The target is the purine-binding chemotaxis protein CheW from Fusobacteriota, or possibly one domain of it: MKEKSKYLTFVLKNENYGIPINVVKEIIAMLPITEVPKTPNFIKGVINLRGKVISIMDLRLKLGLEEKSYDERTCIIVVDINTSEISKQMGIAVDIVAEVIDIHESQIQEISKEEIQIDGEFIKGMAKVKDRVISLLDIEKILTKNKLQNL

The starting design is an 88-residue minibinder: MKFLKKLSKGSEKSAKKAFKKLGIDDKTLDEIFADPDNFFEKLKDVLKDYRLEAHLYKDPNGDDRVIIFVYDKKDGKLIVVGAFPVEN

The two are predicted to dock like this:
Amino acid sequence: MKEKSKYLTFVLKNENYGIPINVVKEIIAMLPITEVPKTPNFIKGVINLRGKVISIMDLRLKLGLEEKSYDERTCIIVVDINTSEISKQMGIAVDIVAEVIDIHESQIQEISKEEIQIDGEFIKGMAKVKDRVISLLDIEKILTKNKLQNL
Amino acid sequence: MKFLKKLSKGSEKSAKKAFKKLGIDDKTLDEIFADPDNFFEKLKDVLKDYRLEAHLYKDPNGDDRVIIFVYDKKDGKLIVVGAFPVEN
Repeated sequence: MKEKSKYLTFVLKNENYGIPINVVKEIIAMLPITEVPKTPNFIKGVINLRGKVISIMDLRLKLGLEEKSYDERTCIIVVDINTSEISKQMGIAVDIVAEVIDIHESQIQEISKEEIQIDGEFIKGMAKVKDRVISLLDIEKILTKNKLQNL
Repeated sequence: MKFLKKLSKGSEKSAKKAFKKLGIDDKTLDEIFADPDNFFEKLKDVLKDYRLEAHLYKDPNGDDRVIIFVYDKKDGKLIVVGAFPVEN
């Protein structure tokens, strides 16, 4: 009857966001981050995850939201993008992981620029689920787009 | 049948670490992980005061994975979450 695709939802600055569950490799608590010089402010550094070096992006900062110190609820979602053109793995730091929900394509509405707090190029649409509105992120574009380029 | 998938042996350490935060003692965790065929059923029994959700999915490489959520029944807040590889 409903649902088409599963999304992992999480919170940034009291708003709900979602990414397709199939890009998720791991969900871990915050680990000590080794800073890397000459990176954008949203690249907090790297972690060693079982011998792999994984870059950590602060998703708040990538989306233009205010910085917040990390706490015990902060999670790193390790995501993996595999397309014919690119293979990329990265950890994204989020405030709180929430749940997995099913979202049918018909529940996704296009976005008015006036209704969003973040850069609309990173949002695929919004879904109304229960009593909440969930902003569905274009995680591939988030991982690959240089946010600092204007015009 | 599709809920009979088992955690891979390589994911056991990370899964135990995640569930240890719930105050489950090492002996109980060892018993749960020693019986992979009944892993999810036994985990549900130990976590009966919590709401447990598990979602099977395929990652970008087509490999099977499970994401496991543990929620507090009283306020519905997520306490523990982990995503792990699984095998048939």

The site centres on two stretches of target strand, K25 to A29 and I96 to V100, with I21, N22 and V23 in a helix alongside. The binder covers it with three strands, setting Y57, I67, F69 and V81 against largely hydrophobic surface while D59 forms a salt bridge with target K25. All structures and outcomes here are computed, with no experimental affinity measurements behind them. Each trial is compared with the baseline, the best design up to that point.

## Trial 1: R65K and A83S

Binder R65, on strand 2, lies against the like-charged target K25 and hydrogen-bonds to its backbone, while A83, on strand 3, touches target E26. With R65K and A83S together, the design outperforms the start in silico and becomes the baseline. K65 keeps the backbone bond, and S83 adds one to the backbone of target I27. That bond may help anchor the strand, but neither edit can be credited alone.

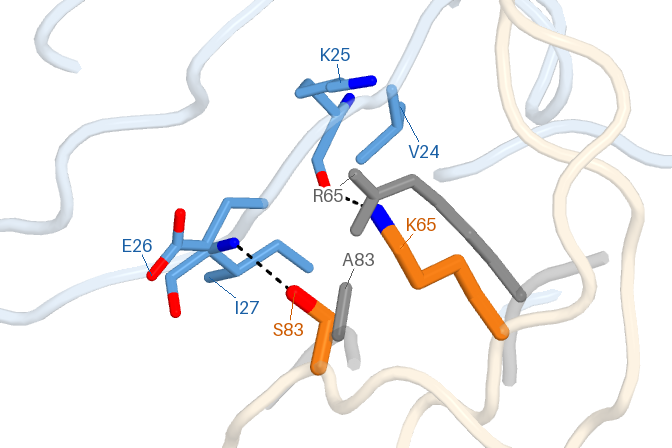
A83S and R65K beside target V24, K25, E26 and I27, with old side chains gray, new ones orange and target residues blue. Here and below, any dashes link polar atoms that lie close in one sampled model; the discussion ignores those that don't recur across predictions.

## Trial 2: S83R

S83R puts a long, charged side chain where serine touches target E26 and bonds to the I27 backbone. The variant is far less likely to bind, by the model. No reliable placement emerges for it; arginine is probably too bulky this close to the target strand, despite the nearby acid.

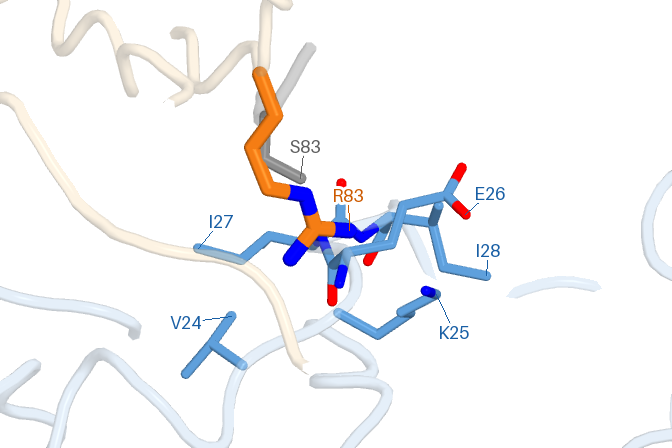
S83R laid onto the earlier design's pose, with target V24 to I28.

## Trial 3: K58E

K58E reverses the charge of a strand 1 residue that only grazes target N22. The predicted effect is negative. The binding mode becomes uncertain, which so slight an original contact does not explain.

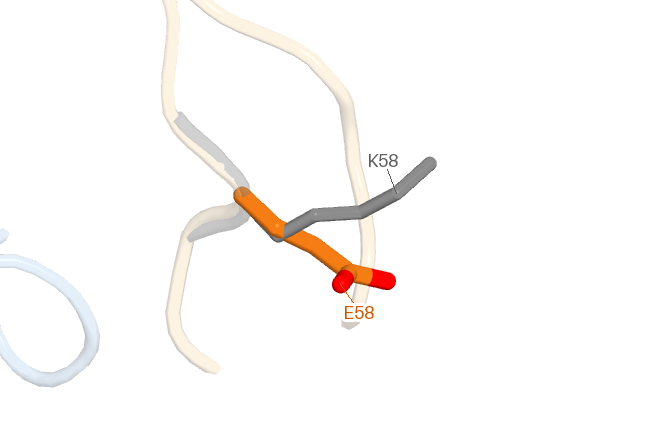
K58E, with no target residue close enough to be drawn.

## Trial 4: L78A

L78A shortens a binder loop residue that makes marginal contact with target V97. This design outperforms the baseline in silico by a wide margin and replaces it. Alanine only brushes target R73, I96 and V97, but binder F69 gains contact with target A98, and binder D75 forms a salt bridge with R73. Removing bulk plausibly lets the loop and its neighbours settle closer.

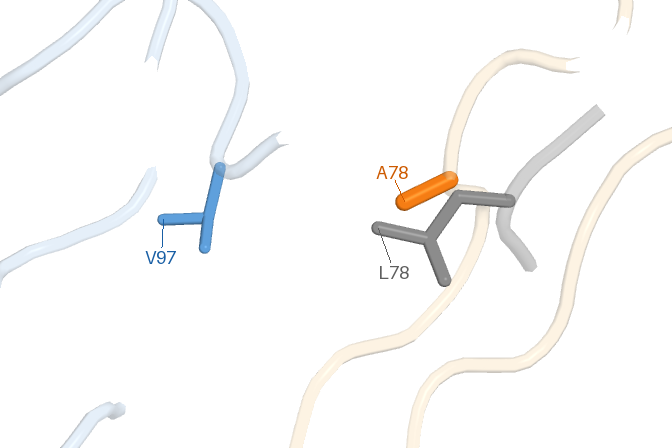
L78A beside target V97.

## Trial 5: G82H

G82H adds a side chain on strand 3, where glycine has no persistent contact with the target. By the model, the variant is more likely to bind, and the edit is kept. Histidine rests against target I28, and binder S83 gains a backbone-to-backbone hydrogen bond with target I27. Covering I28 and replacing a flexible glycine may both steady the pairing of the strands.

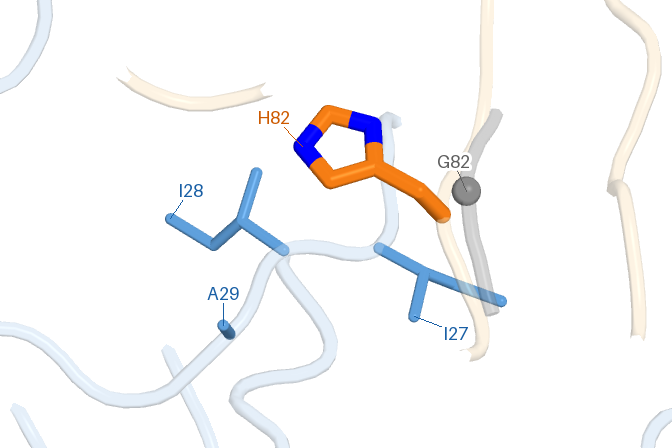
G82H with target I27, I28 and A29.

## Trial 6: S11T

Binder S11, in helix 1, just reaches target R50, and S11T adds a methyl group to it. The predicted effect is neutral, so serine stays. Threonine skims target E26, L49 and R50. Binder S14 and K17 gain hydrogen bonds to the target backbone while binder Y71 loses its bond to target A98, changes that may offset each other.

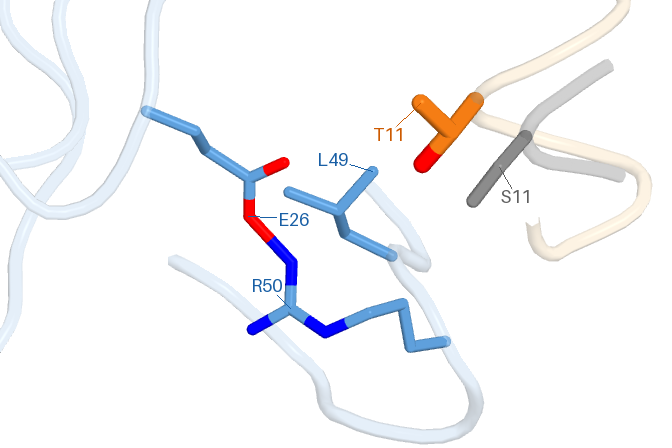
S11T with target E26, L49 and R50.

## Trial 7: S11Q

S11Q tries a longer polar side chain in place of the serine that grazes target R50. In silico it performs about as well as the baseline, which stands. Glutamine makes fuller contact with R50, suggesting that contact alone is worth little here.

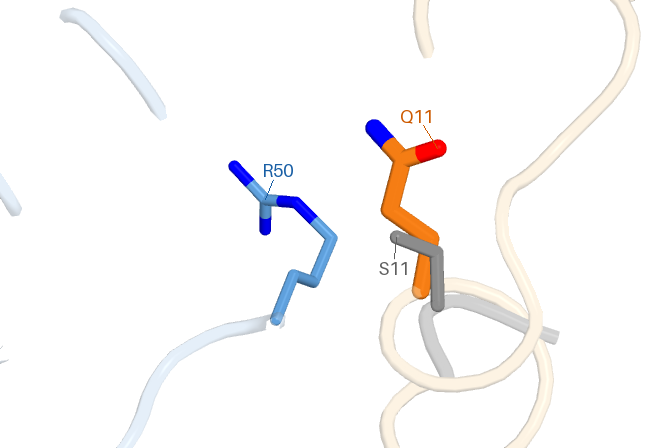
S11Q beside target R50.

## Trial 8: I67D and Y71K

On strand 2, binder I67 sits against target I27, and Y71 hydrogen-bonds to the backbone of target A98. I67D and Y71K make both positions charged. The pair underperforms severely in silico, and the model cannot place the binder with confidence. Burying aspartate in a hydrophobic patch is a likely cost, although the loss of tyrosine may also contribute.

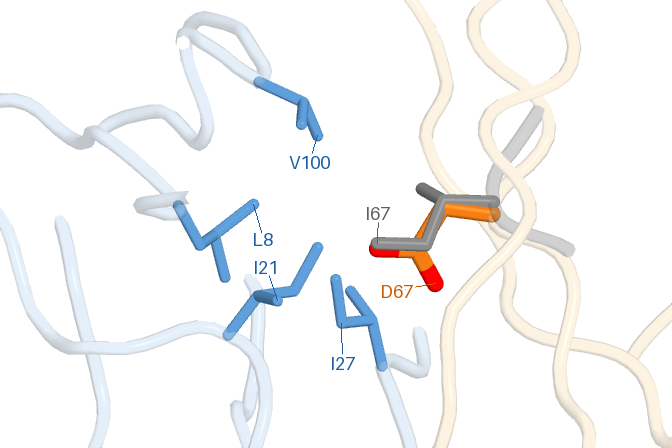
I67D laid onto the earlier design's pose, with target L8, I21, I27 and V100.

## Trial 9: K21H and I67Y

K21H changes a helix 1 lysine that bonds to the backbone of target E72, and I67Y enlarges the residue facing target I27. Their joint predicted effect is strongly negative. H21 touches E72 without the bond, and Y67 reaches target I21 as well as I27. Binder H55 loses target V100, and Y57 loses its hold on target V24. The new ring may push strand 1 aside, but the two edits cannot be separated.

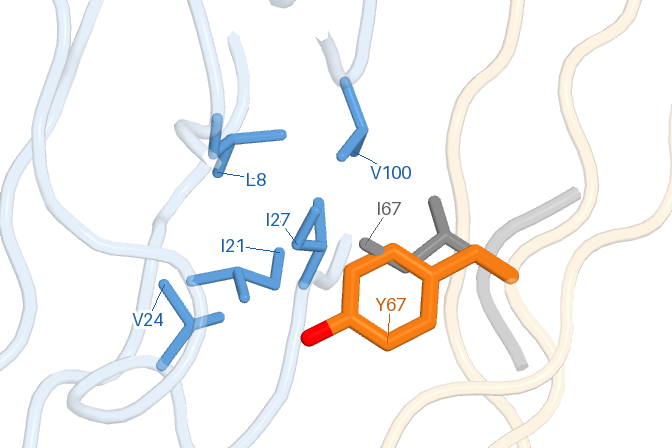
I67Y among target L8, I21, V24, I27 and V100.

## Trial 10: A78V

A78V adds branching to the loop alanine that lightly contacts target R73, I96 and V97. The model makes this variant much less likely to bind. Valine presses against target A98, and binder Y71 loses its bond to that residue's backbone. Since both leucine and valine fare worse than alanine, the position appears to have little room.

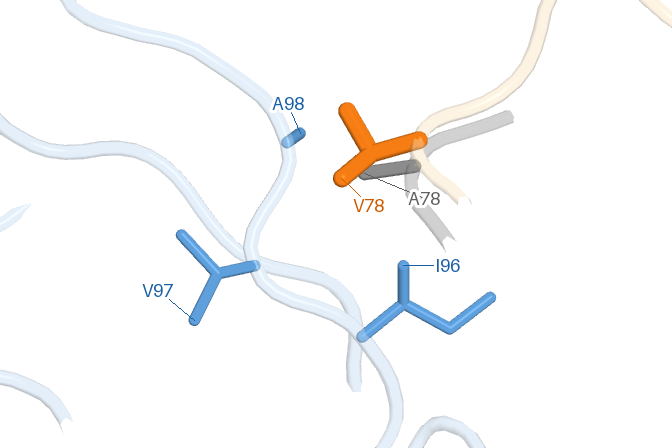
A78V with target I96, V97 and A98.

## Trial 11: I67T

I67T keeps a branched side chain against target I27 but makes it smaller and polar. It underperforms the baseline by a large margin in silico. Threonine still touches I27, yet binder S83 loses its packing there and Y57 its bond to target V24. A hydroxyl probably suits this nonpolar patch poorly, loosening the neighbouring strands.

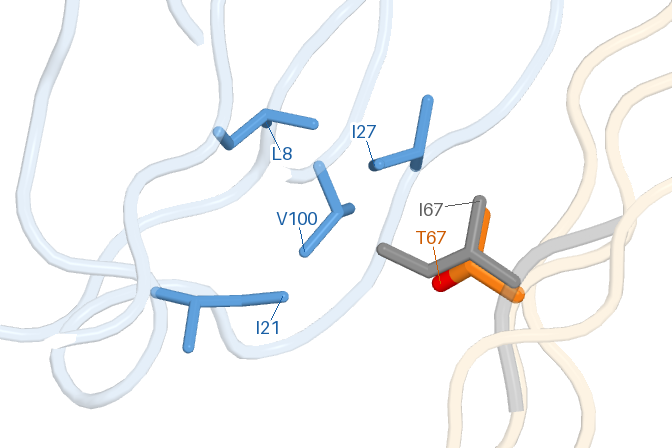
I67T among target L8, I21, I27 and V100.

## Trial 12: I67L

I67L swaps the isoleucine on target I27 for its isomer. The predicted effect is negative, though less so than with threonine. Leucine retains the I27 contact, while binder S83 again loses its own. With size and hydrophobicity conserved, the likely cause is shape: isoleucine branches nearer the backbone, which also suits a strand.

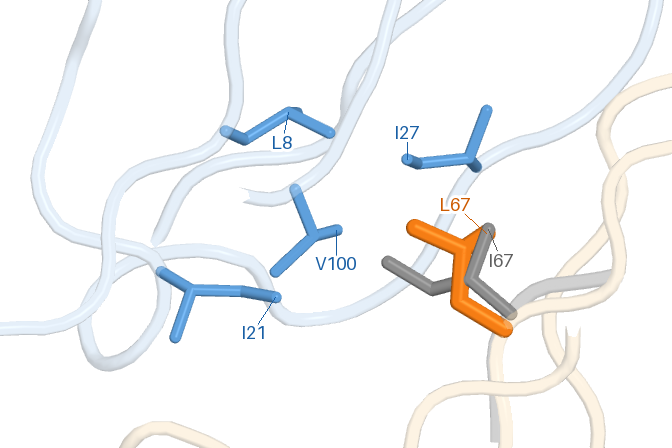
I67L among target L8, I21, I27 and V100.

## Trial 13: F69T

Binder F69, on strand 2, spans target V97, A98, E99 and V100, and F69T removes its ring. Binding becomes far less likely, by the model. Threonine retains only a faint contact with A98, and binder D59 and S83 lose packing against target K25 and I27, respectively. The broad ring seems necessary to cover this strand and support the surrounding interface.

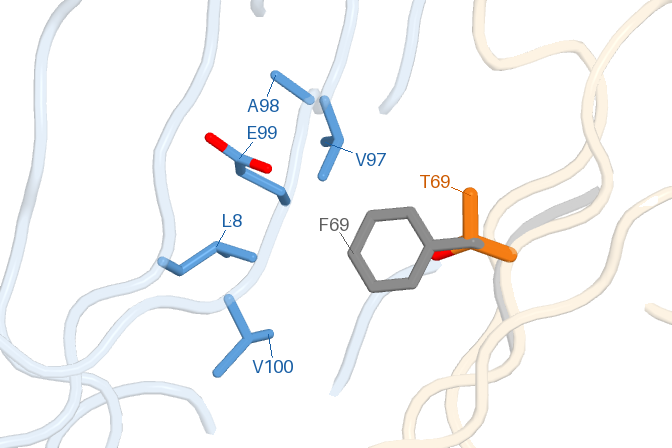
F69T with target L8 and V97 to V100.

## Trial 14: D75E

D75E lengthens a binder loop residue that forms a salt bridge with target R73. The variant underperforms in silico. Glutamate preserves the bridge, but binder D72 loses its own bridge to R73. The shorter aspartate apparently lets both acids share the arginine.

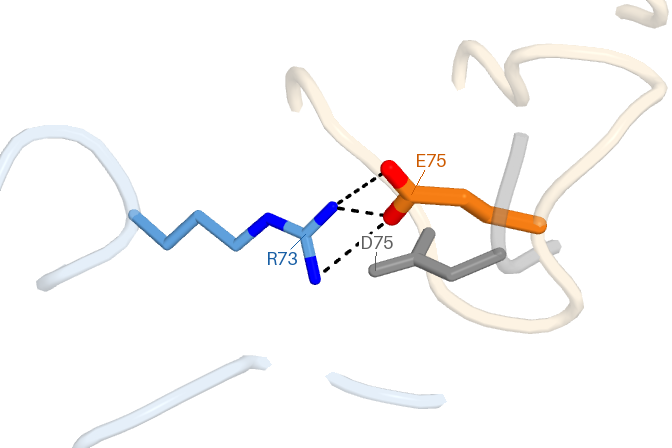
D75E beside target R73.

## Trial 15: S11D

S11D introduces a negative charge where serine makes glancing contact with target R50. The predicted effect is positive, and this design becomes the baseline. Aspartate lies against R50 and forms a salt bridge with it. Because uncharged threonine and glutamine bring no gain, the complementary charge is the probable reason.

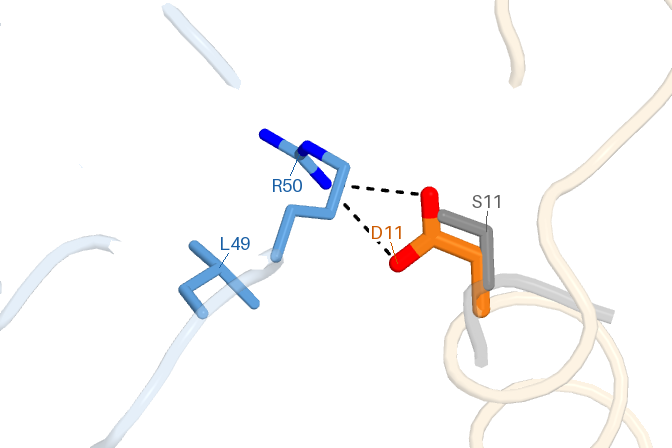
S11D with target L49 and R50.

## Trial 16: I67M

I67M replaces the isoleucine against target I27 with a flexible, unbranched side chain. By the model, it is much less likely to bind. Methionine reaches target L8 and I21 in addition to I27, but binder S83 loses its packing against I27, as it does with threonine and leucine. Wider reach seems a poor substitute for isoleucine's compact fit.

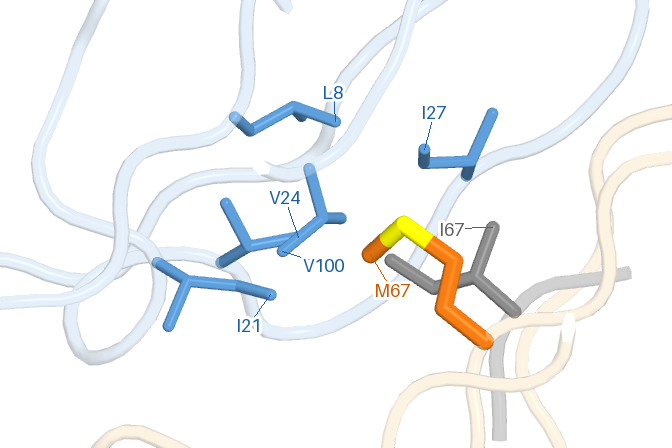
I67M among target L8, I21, V24, I27 and V100.

## What the predictions favor

The best design comes from trial 15 and carries S11D, R65K, L78A, G82H and A83S. It far outperforms the start in silico, and its interface is predicted with confidence.

Its sequence is: MKFLKKLSKGDEKSAKKAFKKLGIDDKTLDEIFADPDNFFEKLKDVLKDYRLEAHLYKDPNGDDKVIIFVYDKKDGKAIVVHSFPVEN

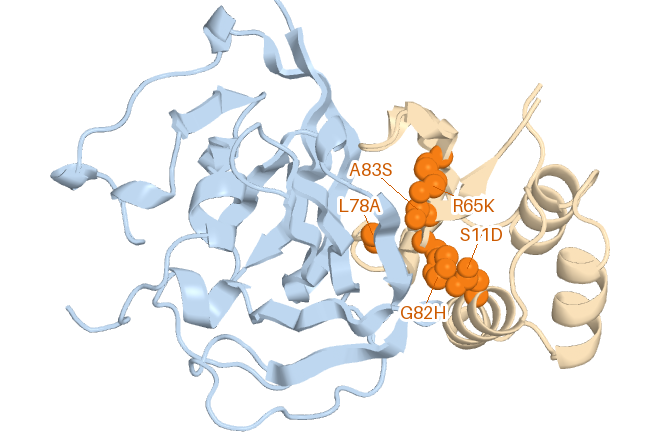
The final complex, with the target pale blue, the binder pale orange and side chains that differ from the start as orange spheres.

The predictions favor a closely fitted hydrophobic centre, with binder isoleucine 67 on target I27 and a broad ring, phenylalanine 69, across target V97 to V100. Binder H55, Y57 and V81 flank this centre, though none is varied here. Along strand 3, histidine 82 covers target I28, and a small serine 83 bonds to the I27 backbone. Position 78 does best with alanine.

Around the edge, the predictions favor acids facing the target's basic residues: binder D11 at R50, D72 and D75 at R73, and the untested D59 at K25. They disfavor bulk at 78, arginine at 83, glutamate at 58 or 75, threonine at 69, and every replacement tried at 67, even those that touch more of the target.